Changing an antibody Fv against diphthamide biosynthesis protein 3

The target was diphthamide biosynthesis protein 3 from Bacillariophyta.

Target sequence: MSIYEEIEIEDMTFDPDELIYTYPCPCGDKFRITLEELWDGEDIAKCPSCTLRIAVIFDEEDLPELPPDEDEEEEEEPAEELQTKMQTLKESNRIKQATIQVAALFVQLELLQTMLFQHLVERWTTNCRGTRQ

Starting Fv, numbered sequentially along each chain: VH: EVQLVESGGGLVQPGGSLRLSCAASGFKSKSGKMHWVRQAPGKGLEWVASIWLTTGDESYADSVKGRFTISADTSKNTAYLQMNSLRAEDTAVYYCARQRFVPIPSGNVGRIDYWGQGTLVTVSS VL: DIQMTQSPSSLSASVGDRVTITCRASQSISNRLAWYQQKPGKAPKLLIYSASILASGVPSRFSGSRSGTDFTLTISSLQPEDFATYYCQQQFKSPSTFGQGTKVEIK

Here is the predicted structure of the unmutated complex.
């Protein structure tokens, strides 16, 4: 197994609808790893079009939550309520990932311009804990 | 009603080939991980291969690498195990199983809680 | 590959006995261990996942615990329906591996 590059998960693009992380591959396609794979302990994202692989660097505590499994046999919940819970969870995960990306971009802008946008960082830390606020 | 049903087992000569199918029914989700696990007569369980349904990423036990190929057709809710260059030690009951993820206080964890009843493969002259 | 060593390979016990089965991993596997029950001619049935969490519908007499790389399945009061073979499985690293099994016979 050859690893082309080690990539922080914050530098990957997350699709909150498909629950998949992607990163550009030199071949023109994208490396892919799902949220389920990450929770299962996988850390190698693969390109479907070539043999390149990247190692994904992440902390499990920072991973978004998986939505409730639709096949779970538990107490009855109305289908509308279940879909609402799933949409709320997906939006919360989307907000968490977007907040991390904005903070990373903001840090890059500060390095280039030496600017003080401390309120965005403060907003990021507040919004990143949206499920606790 | 969730069910997994294996088929395609039978008697085959050494060096022969066989294709197993695992038909899934009653599943609403199109994600997760499918496994093939085998059990030789009178022996324990041995993991053979797995596939991630969303990405198609495959993993194999060393004992079957290069000889077996796992695949899935999500439009038919079916997983397959193509077994080539069969050997006597491949004789076993082959189970398919599905891994799901459930919440726990520390995050999410996988568990394999759906199993088929198995299909017998006998490799003998 | 991570080896899973189960002990004992078999045991006999009476109804009502406390039964303990041990599984040792050859390296750290965190809590990524499952226990299965298998009766003759049947598929394995999940009992415990994440080392200690009971699967749905599993009687409370079953419990699991971890100490480092040692994992234990306990049946607090053995019942006639608990005659079976028990397997541990690590789900920490590919290839996933099982213990060799423990056959529990009721006297």
């Amino acid at each position: 197994m050859s690893i082309y590059e080690e990539i922080e998960i914050e530098d990957m693009t997350f699709d909150p609808d498909e629950l998949i992380y992607t990163y550009p591959c030199p071949c023109g396609d994208k490396f892919r790893i799902t949220l389920e794979e990450l929770w299962d302990g996988e850390d190698i994202a693969k390109c479907p079009s070539c043999t390149l692989r990247i190692a994904v660097i992440f902390d499990e505590e920072d991973l978004p939550e998986l939505p409730p499994d639709e096949d779970e046999e538990e107490e009855e919940e109305p289908a509308e309520e279940l879909q609402t819970k799933m949409q709320t969870l997906k939006e919360s995960n989307r907000i968490k990932q977007a907040t991390i990306q904005v903070a990373a971009l903001f840090v890059q802008l500060e390095l280039l311009q030496t600017m003080l946008f401390q309120h965005l960082v403060e907003r990021w830390t507040t919004n990143c804990r949206g499920t606790r606020q | 009603e969730v069910q997994l049903v294996e088929s395609g087992g039978g008697l085959v000569q050494p060096g022969g080939s066989l294709r197993l199918s695992c038909a899934a029914s009653g599943f609403k989700s199109k994600s997760g991980k499918m496994h093939w696990v085998r059990q030789a007569p009178g022996k324990g369980l041995e993991w053979v291969a797995s596939i991630w349904l969303t990405t198609g990423d495959e993993s194999y036990a060393d004992s079957v690498k290069g000889r077996f190929t796992i695949s899935a057709d999500t439009s038919k809710n079916t997983a397959y195990l193509q077994m080539n260059s069969l050997r006597a030690e491949d004789t076993a009951v082959y189970y398919c199983a599905r891994q799901r993820f459930v919440p726990i206080p520390s995050g999410n964890v996988g568990r394999i809680d759906y199993w088929g009843q198995g299909t017998l493969v006998t490799v003998s002259s | 590959d991570i080896q899973m060593t189960q002990s004992p390979s078999s045991l006999s016990a009476s109804v009502g006995d406390r039964v303990t089965i041990t599984c040792r991993a050859s390296q750290s596997i965190s809590n990524r261990l499952a226990w299965y029950q298998q009766k003759p001619g049947k598929a394995p049935k999940l009992l415990i996942y994440s080392a200690s969490i009971l699967a749905s519908g599993v009687p409370s007499r079953f419990s699991g615990s971890r100490s480092g790389t040692d994992f234990t399945l306990t049946i607090s009061s053995l019942q006639p329906e608990d005659f079976a073979t028990y397997y541990c499985q690590q789900q920490f690293k590919s290839p996933s591996t099982f213990g060799q099994g423990t056959k529990v016979e009721i006297k």

All structures and binding effects here are model predictions, and experiments might disagree.

The first mutant combined heavy-chain F101I and N108H. F101 had rested against target E36, W39, D40 and L66, while N108 met W39 and hydrogen-bonded to L66's backbone. The pair likely won on binding and became the baseline. I101 gave up W39, but H108 kept the asparagine's contacts and added target E65, perhaps covering that patch better.

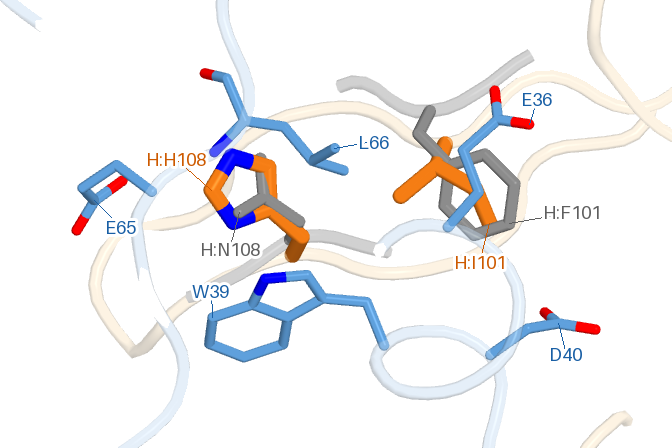
Heavy-chain F101I and N108H beside target E36, W39, D40, E65 and L66, with old side chains gray, new ones orange and target residues blue. In every panel, a dashed line is a polar contact in that particular model; some don't hold up in repeat predictions, and the text doesn't count them.

Heavy-chain S29A and G32F replaced residues whose backbones hydrogen-bonded to target D71 and E36, respectively. The complex showed impaired predicted binding. A29 kept its bond, but F32 made no lasting contact and the pose moved, suggesting a poor fit for the ring.

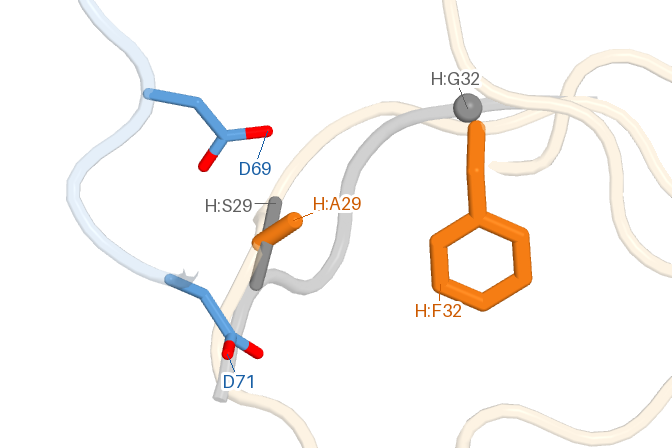
Heavy-chain S29A and G32F near target D69 and D71, with the old binder overlaid on the new pose.

Next came heavy-chain G32M, D57A and Q99P. G32 had bonded to target E36, D57 sat near the like-charged E37, and Q99 hydrogen-bonded to D40. These made the Fv a much poorer binder in the model. The pose shifted and both bonds disappeared, probably outweighing any relief from charge repulsion.

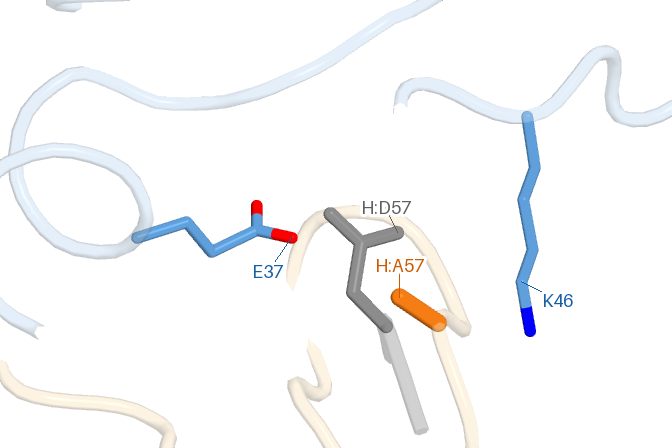
Heavy-chain D57A near target E37 and K46, with the old binder overlaid on the new pose.

Heavy-chain F27Y and G107A altered a ring lying against target D71 and a glycine grazing W39. Against the baseline, they likely tied on binding. Both new residues touched the target only lightly, so these positions may have contributed little.

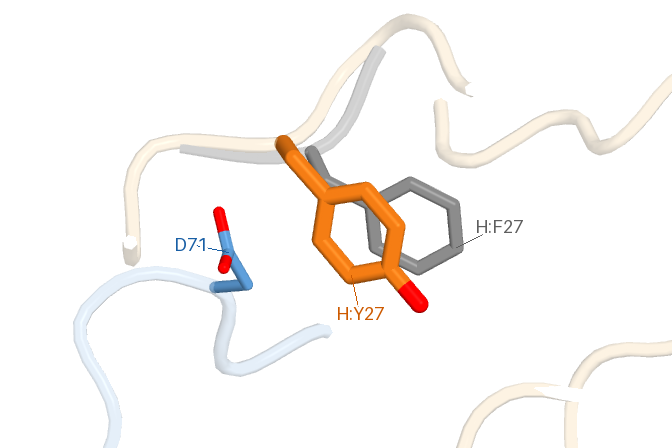
Heavy-chain F27Y beside target D71.

Heavy-chain T54L and R98P changed a threonine resting on target T34 and an arginine with no stable target contact. Predicted binding was impaired. L54 only brushed target E18 and T34, and P98 still made no lasting contact. Leucine may have fitted poorly, or proline may have strained the base of CDR-H3.

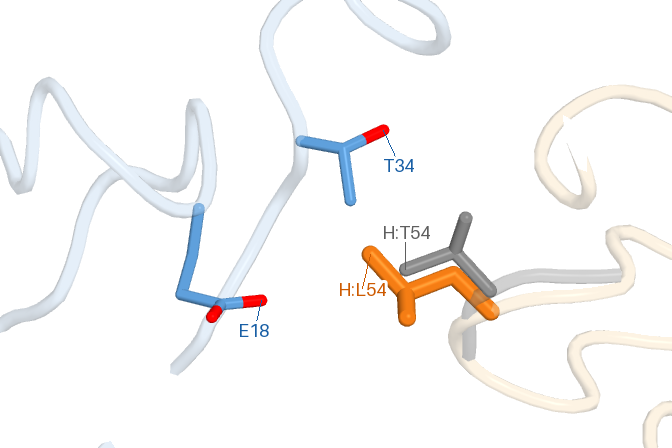
Heavy-chain T54L near target E18 and T34, with the old binder overlaid on the new pose.

Heavy-chain F27N and H108K replaced the ring on target D71 and the histidine against W39, E65 and L66. The mutant was predicted to be a far poorer binder. N27 hydrogen-bonded to D71 and K108 formed a salt bridge with E65, but the bond to L66's backbone vanished, as did heavy-chain S31's bond to target E36. Those losses may have outweighed the new charge pair.

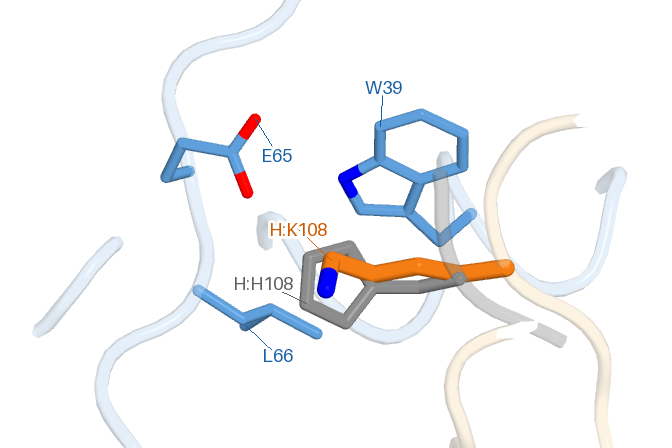
Heavy-chain H108K beside target W39, E65 and L66.

Heavy-chain I101L and G110D both involved target D40, which I101 contacted along with E36 and L66, and which G110 skimmed. The pair likely lost heavily on binding. L101 no longer met D40, and D110 put a negative charge beside it, plausibly causing repulsion. The pose moved, and light-chain R32 traded its links to target W39 and E60 for a salt bridge with D40.

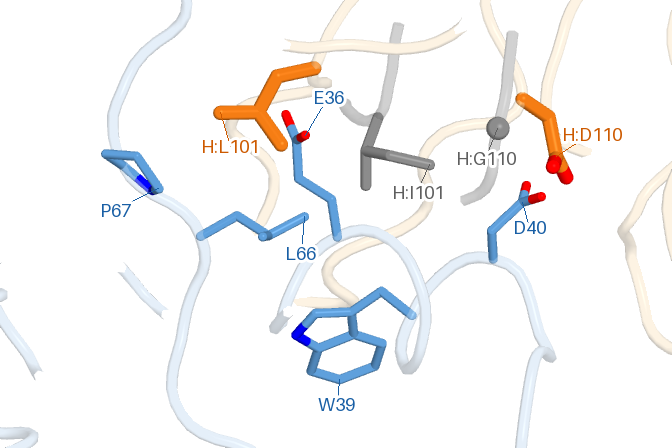
Heavy-chain I101L and G110D near target E36, W39, D40, L66 and P67.

In heavy-chain E58G and R100P, the glutamate had lightly touched target K46 and the arginine had hydrogen-bonded to D71's backbone. Predicted binding was severely impaired, and the model could not place the Fv reliably. Proline lacks arginine's charge and hydrogen-bond donors and could have distorted the loop, though the cause stayed uncertain.

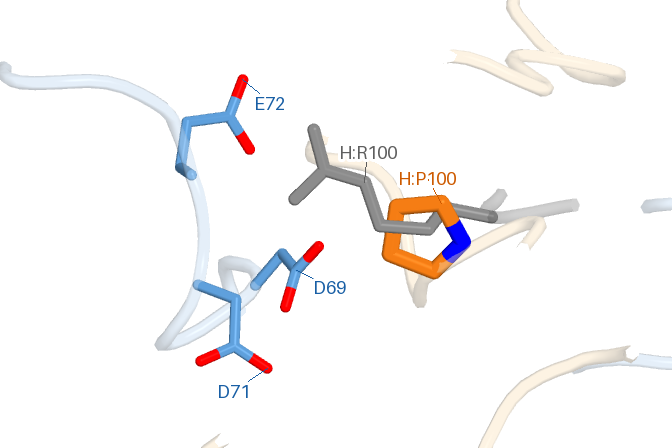
Heavy-chain R100P near target D69, D71 and E72.

Heavy-chain G32N, Q99H and I101K changed residues bonding to target E36, bonding to D40, and nestling among E36, D40 and L66, respectively. Together they made a much poorer predicted binder. H99 kept the D40 bond and K101 added a salt bridge there, but N32 lost the E36 bond. That loss may have mattered, although the contacts did not fully explain so large a drop.

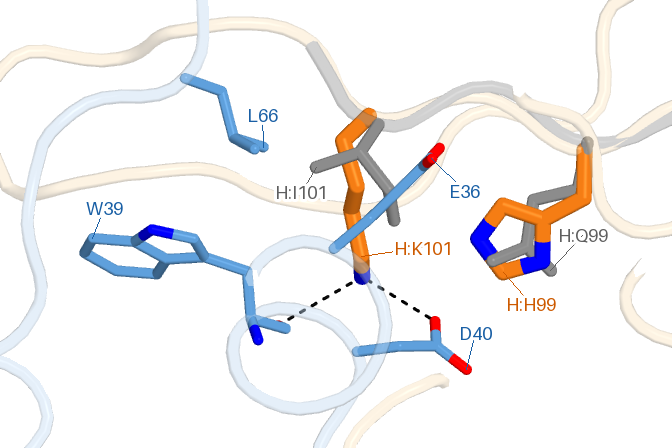
Heavy-chain I101K and Q99H beside target E36, W39, D40 and L66.

Heavy-chain F27R and S31N replaced the ring on target D71 and a serine hydrogen-bonded to E36. They likely tied with the baseline, which was kept. R27 still lay against D71 and N31 against E36, but without the hydrogen bond. Heavy-chain K28 and S29 also lost their backbone bonds to D71, so these links seemed dispensable here.

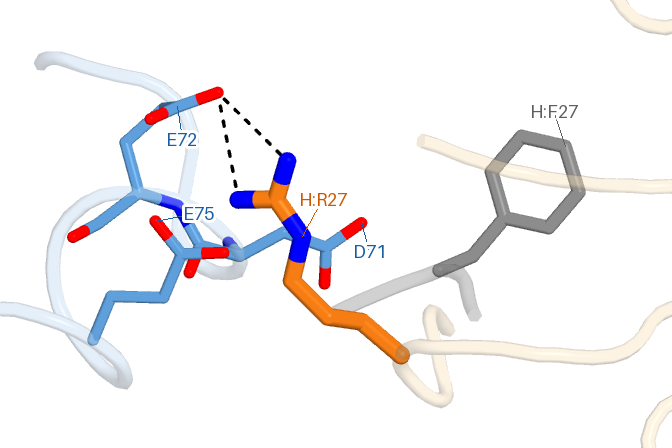
Heavy-chain F27R near target D71, E72 and E75, with the old binder overlaid on the new pose.

Heavy-chain T55K and H108Y removed a threonine hydrogen-bonded to target E37 and the histidine at W39, E65 and L66. The complex showed greatly impaired predicted binding, with no trustworthy docking arrangement. Either larger side chain might have crowded its site, but there were no reliable contacts to check.

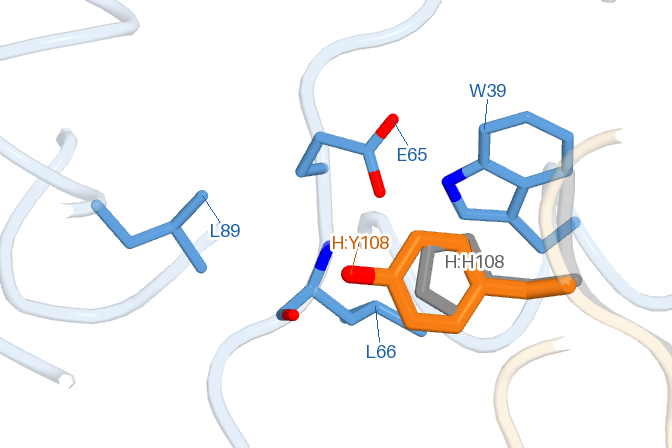
Heavy-chain H108Y near target W39, E65 and L66, with the mutant overlaid on the earlier pose.

Heavy-chain T54D and E58R altered the contact with target T34 and a glancing one with K46. The Fv became a poorer binder in the model. R58 still only grazed K46, while D54 sat near target E36. Repulsion between those acids may explain why heavy-chain S31 and G32 both lost their bonds to E36.

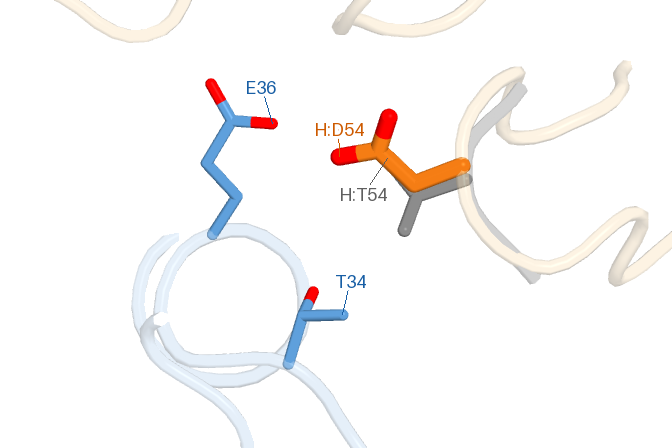
Heavy-chain T54D beside target T34 and E36.

Heavy-chain Q99K, I101F and H108G changed the residues that together covered target E36, W39, D40, E65 and L66. The trio likely lost on binding. K99 formed a salt bridge with D40 and F101 regained W39, but G108 had no lasting contact and the pose shifted. Neither F101 nor G108 reached L66, which was probably costly.

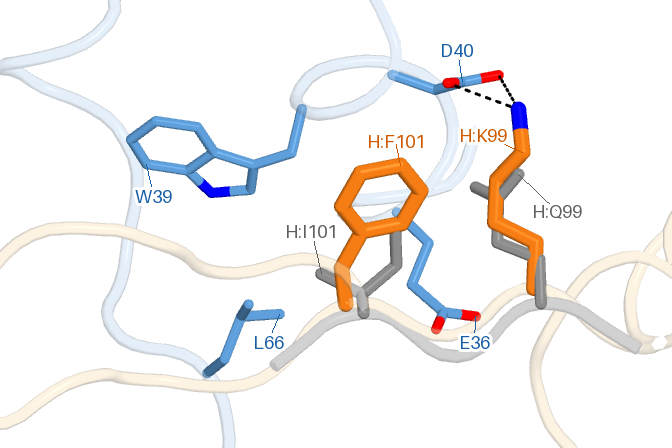
Heavy-chain I101F and Q99K near target E36, W39, D40 and L66.

Heavy-chain F27M and G32L replaced the ring on target D71 and the glycine bonded to E36. Predicted binding was impaired. M27 only skimmed D71, and L32 lost steady contact altogether. Position 27 had tolerated other changes, so losing the glycine was the likelier cause.

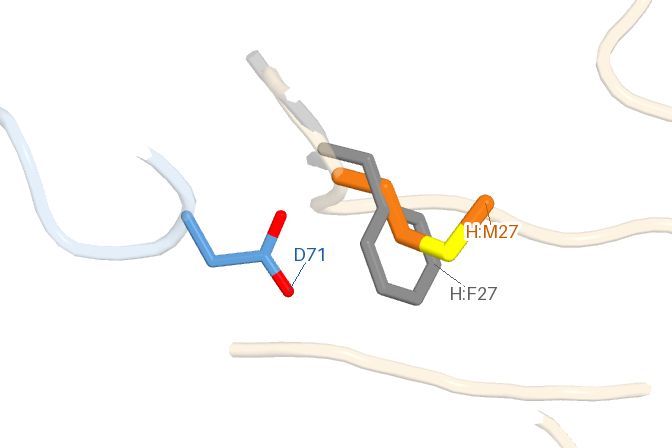
Heavy-chain F27M beside target D71.

Heavy-chain S31R and P103K changed the serine bonded to target E36 and a proline just brushing E72. They made the Fv a better predicted binder and were carried into the baseline. R31 stretched across target E36, L66 and D69 and hydrogen-bonded to P67's backbone, while K103 formed a salt bridge with E65. Long, positive side chains probably suited this acidic loop, though their separate contributions were unknown.

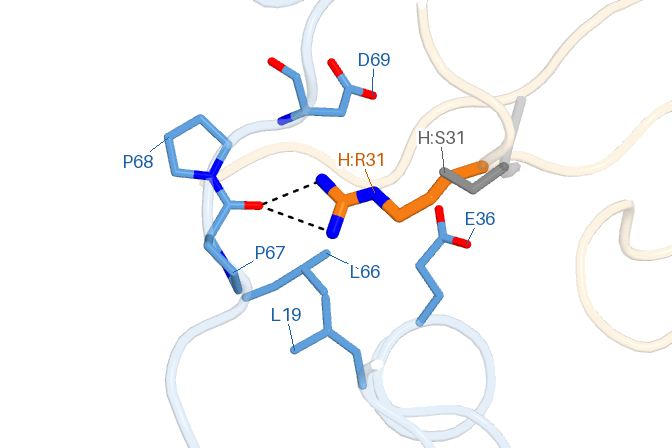
Heavy-chain S31R among target E36, L66, P67, P68 and D69.

Heavy-chain T54I, D57S and R111K followed. T54 now only grazed target T34 and E36, D57 remained near E37, and R111 had no stable contact. The mutant likely won on binding and became the baseline. I54 settled against T34, S57 hydrogen-bonded to target K46, and K111 stayed out of the interface. Heavy-chain T55 also regained its bond to E37. Snugger packing and swapping a repelled acid for a small hydrogen-bonding residue may both have helped.

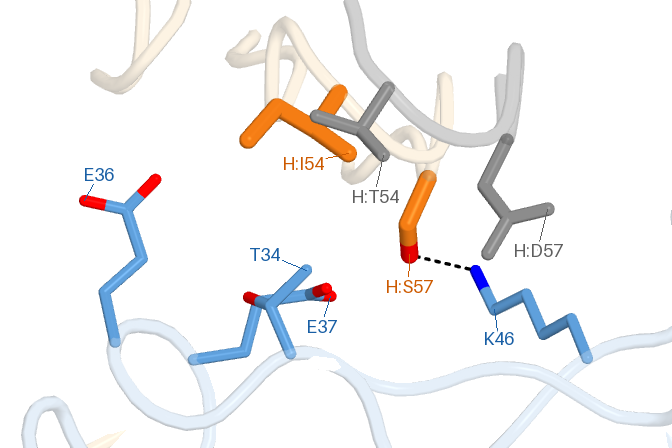
Heavy-chain D57S and T54I near target T34, E36, E37 and K46.

Heavy-chain T55W and S57Y replaced a threonine bonded to target R32 and E37 and the serine bonded to K46. Predicted binding was badly impaired, and the model found no convincing placement. The large rings may not have fitted where small hydroxyl-bearing residues had.

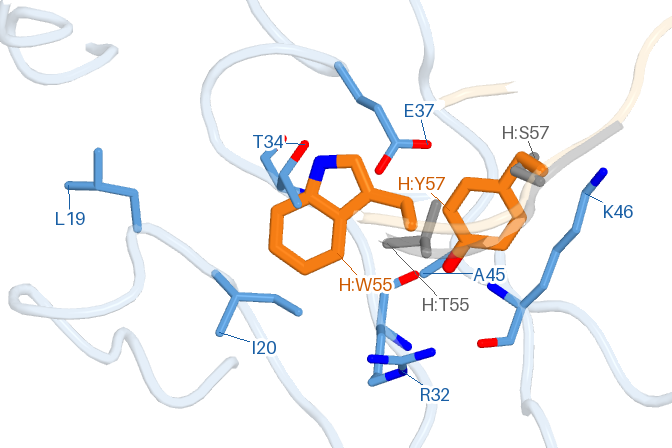
Heavy-chain T55W and S57Y near target R32, T34, E37 and K46, with the mutant overlaid on the earlier pose.

The best design carried heavy-chain S31R, T54I, D57S, F101I, P103K, N108H and R111K. It was predicted to bind far better than the start, with a confidently modelled interface.

Final sequence: VH: EVQLVESGGGLVQPGGSLRLSCAASGFKSKRGKMHWVRQAPGKGLEWVASIWLITGSESYADSVKGRFTISADTSKNTAYLQMNSLRAEDTAVYYCARQRIVKIPSGHVGKIDYWGQGTLVTVSS VL: DIQMTQSPSSLSASVGDRVTITCRASQSISNRLAWYQQKPGKAPKLLIYSASILASGVPSRFSGSRSGTDFTLTISSLQPEDFATYYCQQQFKSPSTFGQGTKVEIK

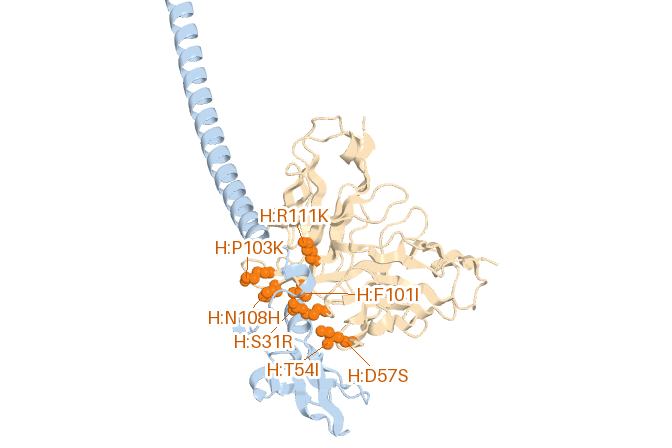
The final complex, with the target pale blue, the binder pale orange and side chains differing from the start as orange spheres.

Overall, the predictions favored a binder that gripped the target's E36–D40 helix and the acidic loop from E65 onward. At the helix, that meant heavy-chain G32 for its backbone bond to E36, K33 and Q99 as polar partners for D40, and W52 for broad packing. Heavy-chain I101 and H108 together covered target W39 and L66, with the histidine also bonding to L66's backbone, while light-chain R32 held target W39 and E60. Long basic residues at heavy-chain 31 and 103 suited target D69 and E65. In CDR-H2, the favored combination was isoleucine at 54 against target T34, with small hydroxyl-bearing residues at 55 and 57 for E37 and K46.

The predictions disfavored mutants that enlarged heavy-chain G32, replaced H108, put acids near target E36 or D40, introduced prolines at heavy-chain 98–100, or added bulk at 55 and 57. Extra salt bridges did not rescue mutants that lost other contacts. Since every mutant combined changes, these preferences remained inferences about each position.